# Side-chain replacements in an antibody Fv modelled against MT3158

The starting design was an antibody Fv set against a surface formed mostly of loops on MT3158, an uncharacterized protein of *Mycobacterium tuberculosis*. All structures and effects came from comparing computed models of the interface, and none was measured.

Target sequence: MVRETRVRVARVYEDIDPDDGQRVLVDRIWPHGIRKDDQRVGIWCKDVAPSKELREWYHHQPERFDEFASRYQEELHDSAALAELRKLTGRSVVTPVTATRHVARSHAAVLAQLLNGR

Starting design: VH: QVQLQQSGPRLVRPSQTLSLTCAISGDSVSSKDATWSWIRQSPSRGLEWLGRTLYDGKWKDDYAVSVKSRITVNPDTSRNQFTLQLNSVTPEDTALYYCAREKIRGKGGGSGFDYWGQGTLVTVSS VL: QSALTQPASVSGSPGQSITISCTGTSSDIGDYDFVSWYQQHPDKAPKVLLYEVSKRPSGVSSRFSGSKSGNTASLTISGLQAEDQADYHCSSVAEDNKYVFGGGTKLTVL

Predicted complex (target, then binder):
Amino acid sequence: MVRETRVRVARVYEDIDPDDGQRVLVDRIWPHGIRKDDQRVGIWCKDVAPSKELREWYHHQPERFDEFASRYQEELHDSAALAELRKLTGRSVVTPVTATRHVARSHAAVLAQLLNGR
Amino acid sequence: QVQLQQSGPRLVRPSQTLSLTCAISGDSVSSKDATWSWIRQSPSRGLEWLGRTLYDGKWKDDYAVSVKSRITVNPDTSRNQFTLQLNSVTPEDTALYYCAREKIRGKGGGSGFDYWGQGTLVTVSS
Amino acid sequence: QSALTQPASVSGSPGQSITISCTGTSSDIGDYDFVSWYQQHPDKAPKVLLYEVSKRPSGVSSRFSGSKSGNTASLTISGLQAEDQADYHCSSVAEDNKYVFGGGTKLTVL
Repeated sequence: MVRETRVRVARVYEDIDPDDGQRVLVDRIWPHGIRKDDQRVGIWCKDVAPSKELREWYHHQPERFDEFASRYQEELHDSAALAELRKLTGRSVVTPVTATRHVARSHAAVLAQLLNGR
Repeated sequence: QVQLQQSGPRLVRPSQTLSLTCAISGDSVSSKDATWSWIRQSPSRGLEWLGRTLYDGKWKDDYAVSVKSRITVNPDTSRNQFTLQLNSVTPEDTALYYCAREKIRGKGGGSGFDYWGQGTLVTVSS
Repeated sequence: QSALTQPASVSGSPGQSITISCTGTSSDIGDYDFVSWYQQHPDKAPKVLLYEVSKRPSGVSSRFSGSKSGNTASLTISGLQAEDQADYHCSSVAEDNKYVFGGGTKLTVL
């Protein structure tokens, strides 16, 4: 299995996939009903999450995803939290996880694209 | 069998602090599998969640925005109970107050409020 | 302040099916799966009927079912019975991890 730079994405409420490597919760707010010691979370990296203003503007609307991704990437410029995530990808597969059911058009998906070299 | 028994005054003057107690039997206020909430009900606003406390290695609280500046929910492990304190009350705080438990489920989320106290009607009046 | 919207009242006859709607936003219903429903008879505390949109606690009749589409959740009561006459409340956990409730629906069984 060759995955040292590969980044995956998942929903925090789903079962751990053996191929997830290091799971990282990338939401600013702790997910409802998840215990502190729940293994599905892994590391909590809340500081990489989009600003409240950007999240509220976006609301996961499909037609806004490209603009959301662009504005979120601008928020991440010189982000120490993003730099920490990049370090993790050098050691294992990293899987950003999020609480929203719209994983594919979430900030976690944007992060996965960034960490895979986009 | 979980039971929640409420106690506290039924009349509170404006500007004073409303204090209610919820005693727990059949479960522990420090259970990592449960959260402990206060919810009130009035004809004008229906059911309104006020806040909760929970233990997950340390005590955590979460409060509704509408009351955040005035509310405290305190656990008491020695008496196995939790309290509501609502400061600076006005007649708009007149309501039927409930304590309630939500159980945390294995895959996350919760059970909804599966056990409720009997309710305490609190009137705020001069 | 994202109160959930329910109809004020619904009615049905014994044996019929009825549906009660609960409409919110993406941040409280659409993006998450934490809708609950409560039955409340006069002078009683609410009793949970459904949680996580469609799951029934032990002891709740299978006549109660739930679903969600977009920002609207629905409670369906089939085979309506006289004891179903009560108030029904929906709730959800919003993305800020706080509870919100609907205004309640009075069900009258004719």

Numbering is sequential along each chain. Binder residues are marked VH or VL, and unmarked residues belong to the target.

At the centre of the site, His32 lay against VL Phe34, VL Val93, VL Asn97 and VL Tyr99. Salt bridges surrounded it, joining VH Asp33 to Arg35, VH Lys107 to Asp15, VL Asp33 to Arg11 and Arg101, and VL Glu95 to Arg55. Each round was compared with the parent sequence, meaning the best design up to that point.

## 1. VH E102T and VL Y32I

With VH E102T and VL Y32I set against the parent sequence, the predicted advantage lay heavily with the parent. VH Glu102 in CDR-H3 had only grazed His32, while VL Tyr32 in CDR-L1 had rested on Ala99 and Thr100. The variant could not be placed reliably, and the loss of a charge could not be separated from the loss of an aromatic ring.

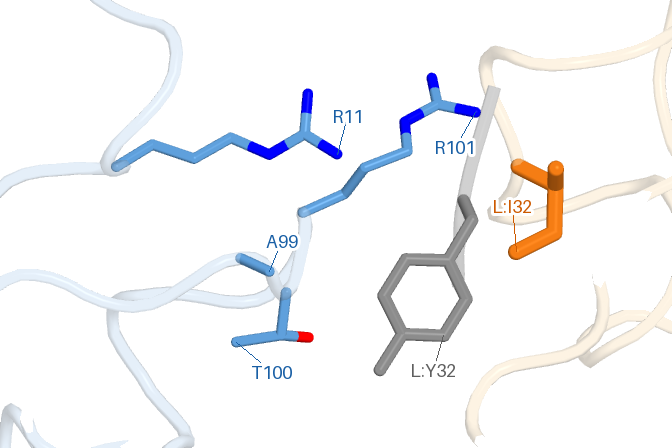
VL Y32I, with the old side chain in gray, the new in orange, and target Arg11, Ala99, Thr100 and Arg101 in blue. Dashes in these pictures mark polar contacts in a single prediction; some don't hold up in repeat predictions, and the text doesn't count them.

## 2. VL S26Y

For VL S26Y, the predicted change in binding was negligible. The CDR-L1 serine had brushed His59, whereas tyrosine lay against Arg55, Glu56 and His59. VL Asp31, however, lost hydrogen bonds to Arg101 and His102, which may have offset the added packing. The parent sequence was retained.

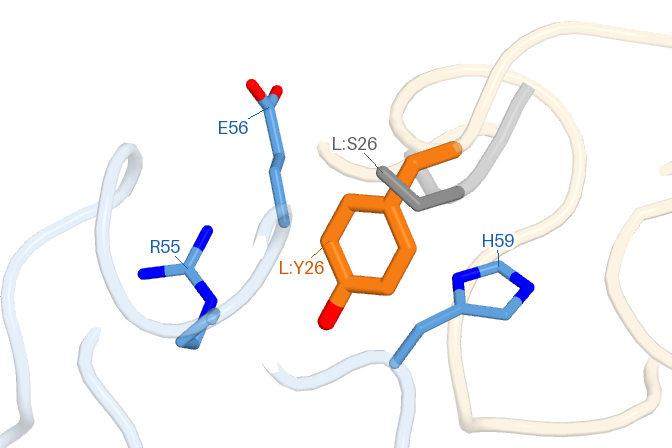
VL S26Y beside Arg55, Glu56 and His59, with the old binder superimposed on the new pose.

## 3. VH G109Y

When VH G109Y was made, the binder was expected to bind far worse. This CDR-H3 glycine had shared a main-chain hydrogen bond with His32. Tyrosine may have fitted the loop poorly, but no dependable pose emerged to show the cause.

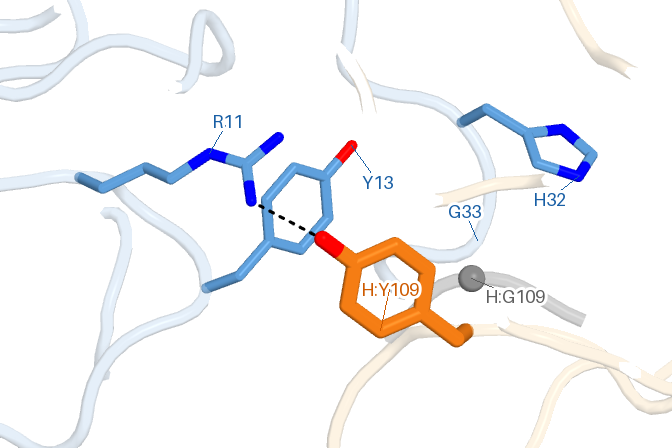
VH G109Y with Arg11, Tyr13, His32 and Gly33.

## 4. VH D56E

Under VH D56E, modelled binding was impaired. The CDR-H2 aspartate had packed against Arg35 and Lys36 and hydrogen-bonded to the Lys36 backbone. Glutamate carries the same charge one methylene further out, perhaps an awkward place for it, although the variant's position was too uncertain to tell.

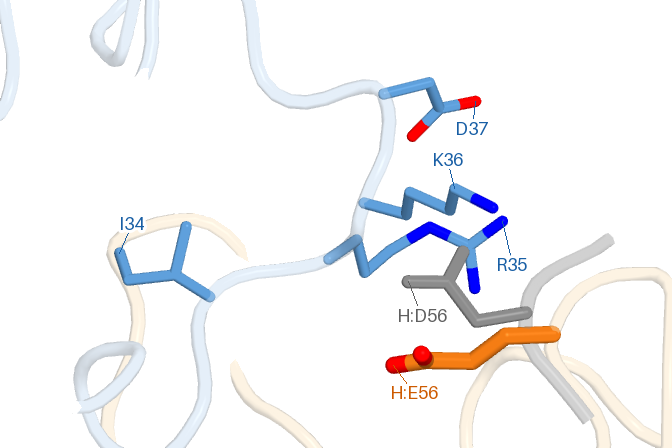
VH D56E with Ile34, Arg35, Lys36 and Asp37.

## 5. VL D31Y and VL Y99W

Together, VL D31Y and VL Y99W raised predicted affinity greatly, and both were carried forward. In CDR-L1, VL Asp31 had hydrogen-bonded to His60 and His102. Tyrosine instead lay across His60, Ala99 and Thr100, keeping the main-chain bond to Arg101. In CDR-L3, VL Trp99 packed against His32 as the tyrosine had. Larger aromatic surfaces plausibly buried more of the target, but neither replacement could be credited alone.

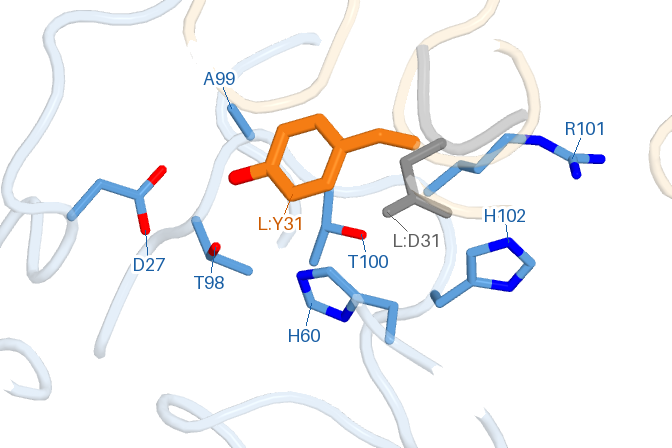
VL D31Y among Asp27, His60 and the segment from Thr98 to His102.

## 6. VH K107Y

Between VH K107Y and the parent sequence, the prediction strongly favored the parent. The CDR-H3 lysine had formed a salt bridge with Asp15 and bonded to Arg40 through its backbone, whereas tyrosine held no lasting contact. A neutral ring cannot replace an ion pair, so the loop probably lost an anchor.

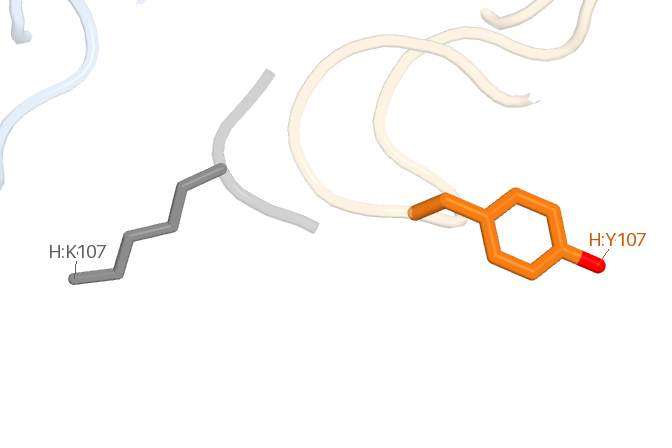
VH K107Y, with the old binder superimposed on the new pose and no target residue near enough to draw.

## 7. VH D56Q and VH E102R

For VH D56Q with VH E102R, the computed change in binding was a large decrease. VH Asp56 had touched Lys36, and VH Glu102 had hydrogen-bonded to His32. The variant sat differently, with the glutamine against Val7 and Val93 and the arginine paired with Asp17 and Asp19. Reversing a charge beside His32 may have disfavored the original pose, though that replacement was not tested alone.

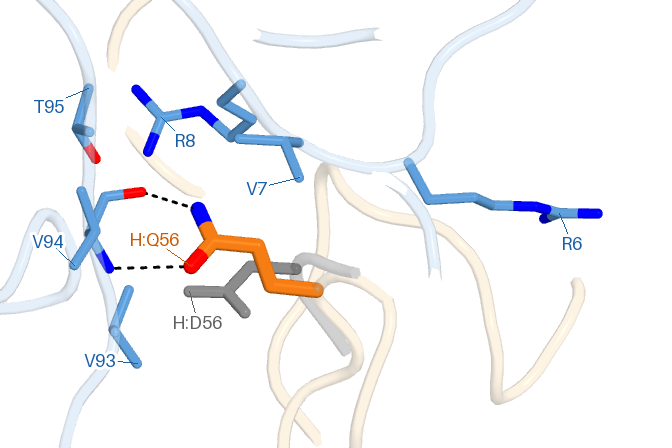
VH D56Q near Val7, Val93 and Val94, with the old binder superimposed on the new pose.

## 8. VH G57N and VH I104F

With VH G57N and VH I104F in place, the binder was predicted to bind about equally well, and neither was kept. The CDR-H2 asparagine just reached Lys36, where glycine had made no stable contact. In CDR-H3, phenylalanine kept the isoleucine's packing against Gly33 but not Arg35. New contacts from VH Lys32 and VH Asp33 to Arg35 may have compensated.

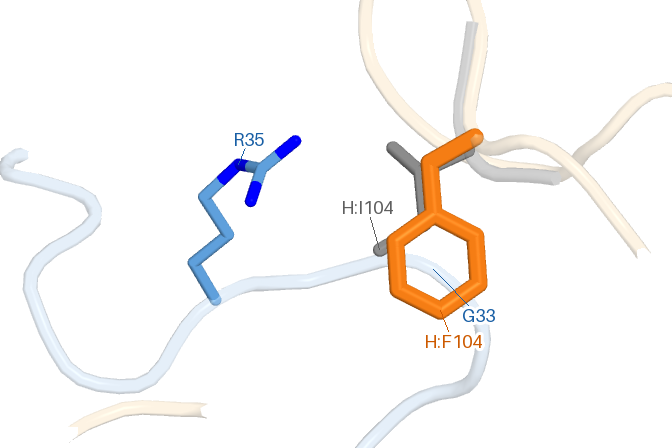
VH I104F with Gly33 and Arg35.

## 9. VH G109H and VL Y31E

Under VH G109H and VL Y31E, predicted binding was preserved, and the parent sequence stood. Histidine retained the glycine's main-chain bond, by then to Gly33, so the position could evidently accommodate a side chain. Glutamate gave up the tyrosine's packing against Ala99 and Thr100, but kept contact with His60 and Arg101 and hydrogen-bonded to His102. Polar contacts may thus have substituted for aromatic packing.

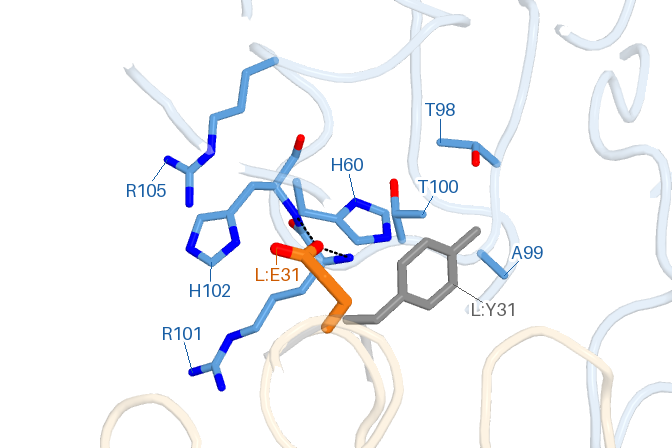
VL Y31E with His60, Arg105 and the segment from Thr98 to His102.

## 10. VH R105G

The effect of VH R105G was a slight rise in predicted affinity, and it entered the parent sequence. The CDR-H3 arginine had lacked a steady partner, whereas glycine formed a main-chain hydrogen bond with Gly33. The VH Gly106 backbone also reached Arg40, and VH Gly109 switched from Gly33 to His32. Glycine's flexibility probably helped the loop settle, and removing a positive charge near Arg35 may have contributed.

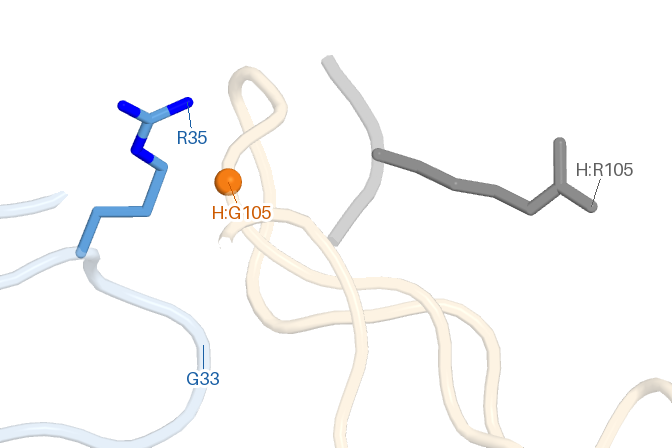
VH R105G beside Gly33 and Arg35, with the old binder superimposed on the new pose.

## 11. VH K58D and VH I104F

Comparing VH K58D plus VH I104F with the parent sequence gave a predicted tie, so neither was adopted. VH position 58 in CDR-H2 made no persistent contact as either residue, and phenylalanine lost the isoleucine's hold on Gly33. Arg35 gained hydrogen bonds from CDR-H1 but lost its salt bridge to VH Asp33, possibly an even exchange.

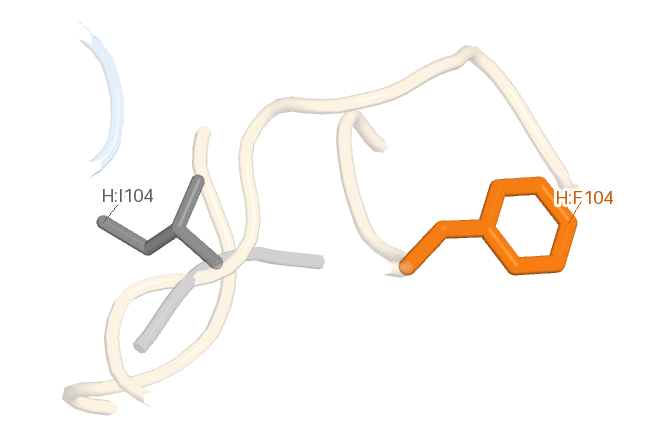
VH I104F, with the old binder superimposed on the new pose and no target residue within drawing range.

## 12. VH G105W and VL D33E

For VH G105W with VL D33E, the modelled change in binding was a decrease. Tryptophan lost the glycine's bond to Gly33 and only skimmed Arg35, while VH Lys107 parted from Asp15. In CDR-L1, glutamate paired with Arg101, where aspartate had paired with Arg11. The bulky indole may have disturbed CDR-H3, although the shifted salt bridge could also have mattered.

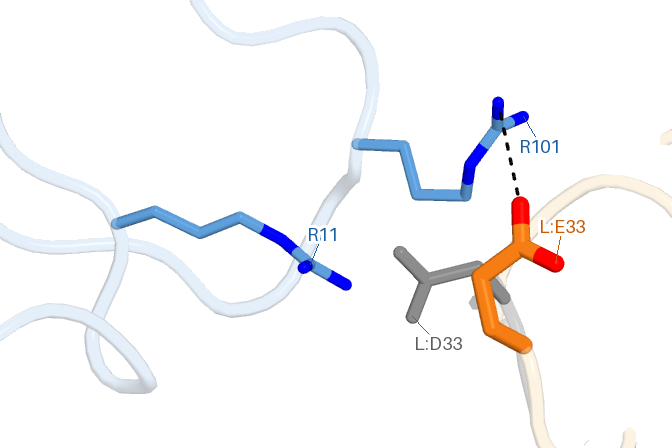
VL D33E with Arg11 and Arg101.

## 13. VH D56Q and VH K60S

Once VH D56Q and VH K60S were made in CDR-H2, the binder was expected to bind slightly better, and both were kept. Glutamine preserved the aspartate's contact with Lys36, adding packing against Arg35 and a hydrogen bond to the Lys36 backbone. Serine had no regular partner, but it removed a positive charge that had sat close to Lys36. Closer fit, reduced repulsion or both could explain the gain.

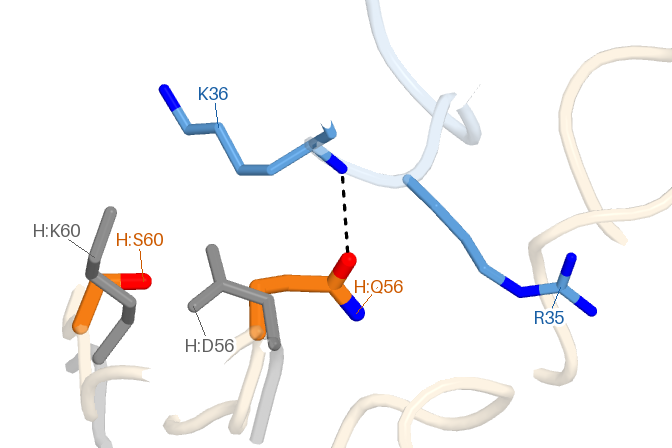
VH D56Q and VH K60S with Arg35 and Lys36.

## 14. VH R52L and VL V93Y

Under VH R52L and VL V93Y, computed binding was severely impaired. Leucine lost the CDR-H2 arginine's marginal contact with His32. In CDR-L3, tyrosine packed against His32 as valine had, but VL Asn97 lost both its hydrogen bond and its packing there. The larger ring may have crowded the histidine's pocket, though a role for the missing arginine could not be excluded.

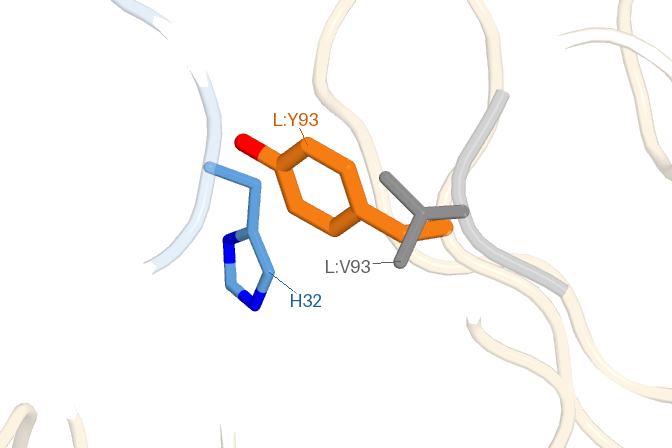
VL V93Y beside His32.

## 15. VH K58D and VH I104F

Applied to the updated parent sequence, VH K58D and VH I104F probably lowered predicted affinity and were not kept. VH position 58 again had no stable partner. Phenylalanine spread over Gly33, Ile34 and Arg35, where isoleucine had met only Gly33, but VH Gly105 and VH Gly106 lost their bonds to Gly33 and Arg40. The wider packing may not have repaid that loss.

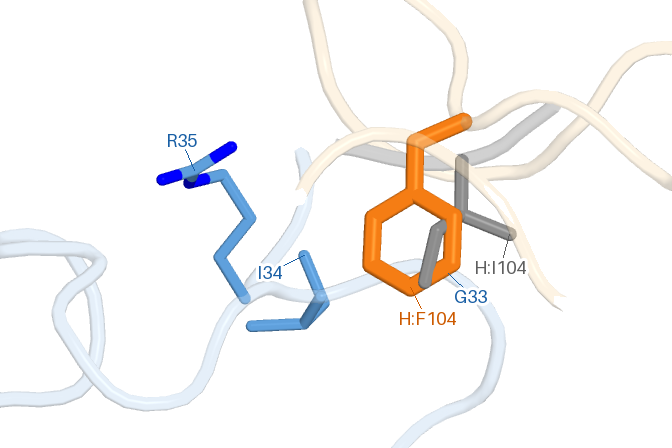
VH I104F with Gly33, Ile34 and Arg35.

## The resulting design and the target's preferences

The best design was that of round 13, carrying VH D56Q, VH K60S, VH R105G, VL D31Y and VL Y99W. Its interface was modelled with confidence, and it was predicted to bind far better than the starting design.

Final design: VH: QVQLQQSGPRLVRPSQTLSLTCAISGDSVSSKDATWSWIRQSPSRGLEWLGRTLYQGKWSDDYAVSVKSRITVNPDTSRNQFTLQLNSVTPEDTALYYCAREKIGGKGGGSGFDYWGQGTLVTVSS VL: QSALTQPASVSGSPGQSITISCTGTSSDIGYYDFVSWYQQHPDKAPKVLLYEVSKRPSGVSSRFSGSKSGNTASLTISGLQAEDQADYHCSSVAEDNKWVFGGGTKLTVL

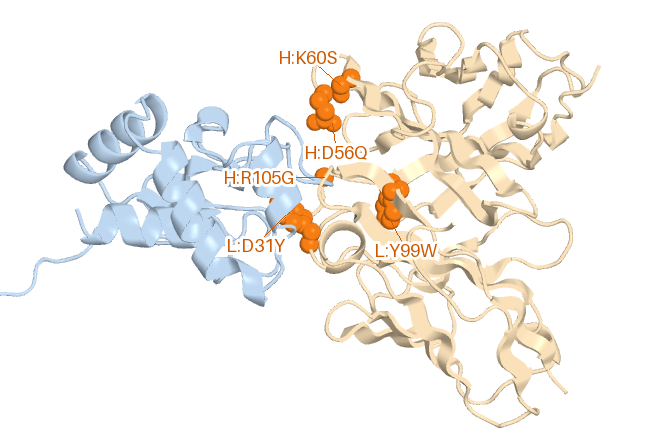
The whole final complex, with the target in pale blue, the binder in pale orange and side chains that differ from the start as orange spheres.

The predictions favored a largely aromatic enclosure for His32, formed by VL Tyr32, VL Phe34 and VL Trp99 with a compact VL Val93, and supported by hydrogen bonds from VL Asn97 and VH Glu102. The largest gain came from pairing VL Trp99 with VL Tyr31, which packed beside His60, although glutamate at VL position 31 was tolerated in one combination. Around this core, the favored design matched charges: VH Lys107 faced Asp15, while VH Asp33, VL Asp33 and VL Glu95 faced target arginines. Smaller gains came with glycine at VH position 105 and neutral polar residues at VH positions 56 and 60, near the basic Arg35 and Lys36.

The models disfavored tyrosine at VH positions 107 and 109 and glutamate at VH position 56. Paired replacements that removed VH Glu102, or enlarged VL Val93 or VH Gly105, also fared poorly. Overall, added bulk was no assurance of better predicted binding, particularly where it cost the Asp15 salt bridge or the side-chain contacts around His32.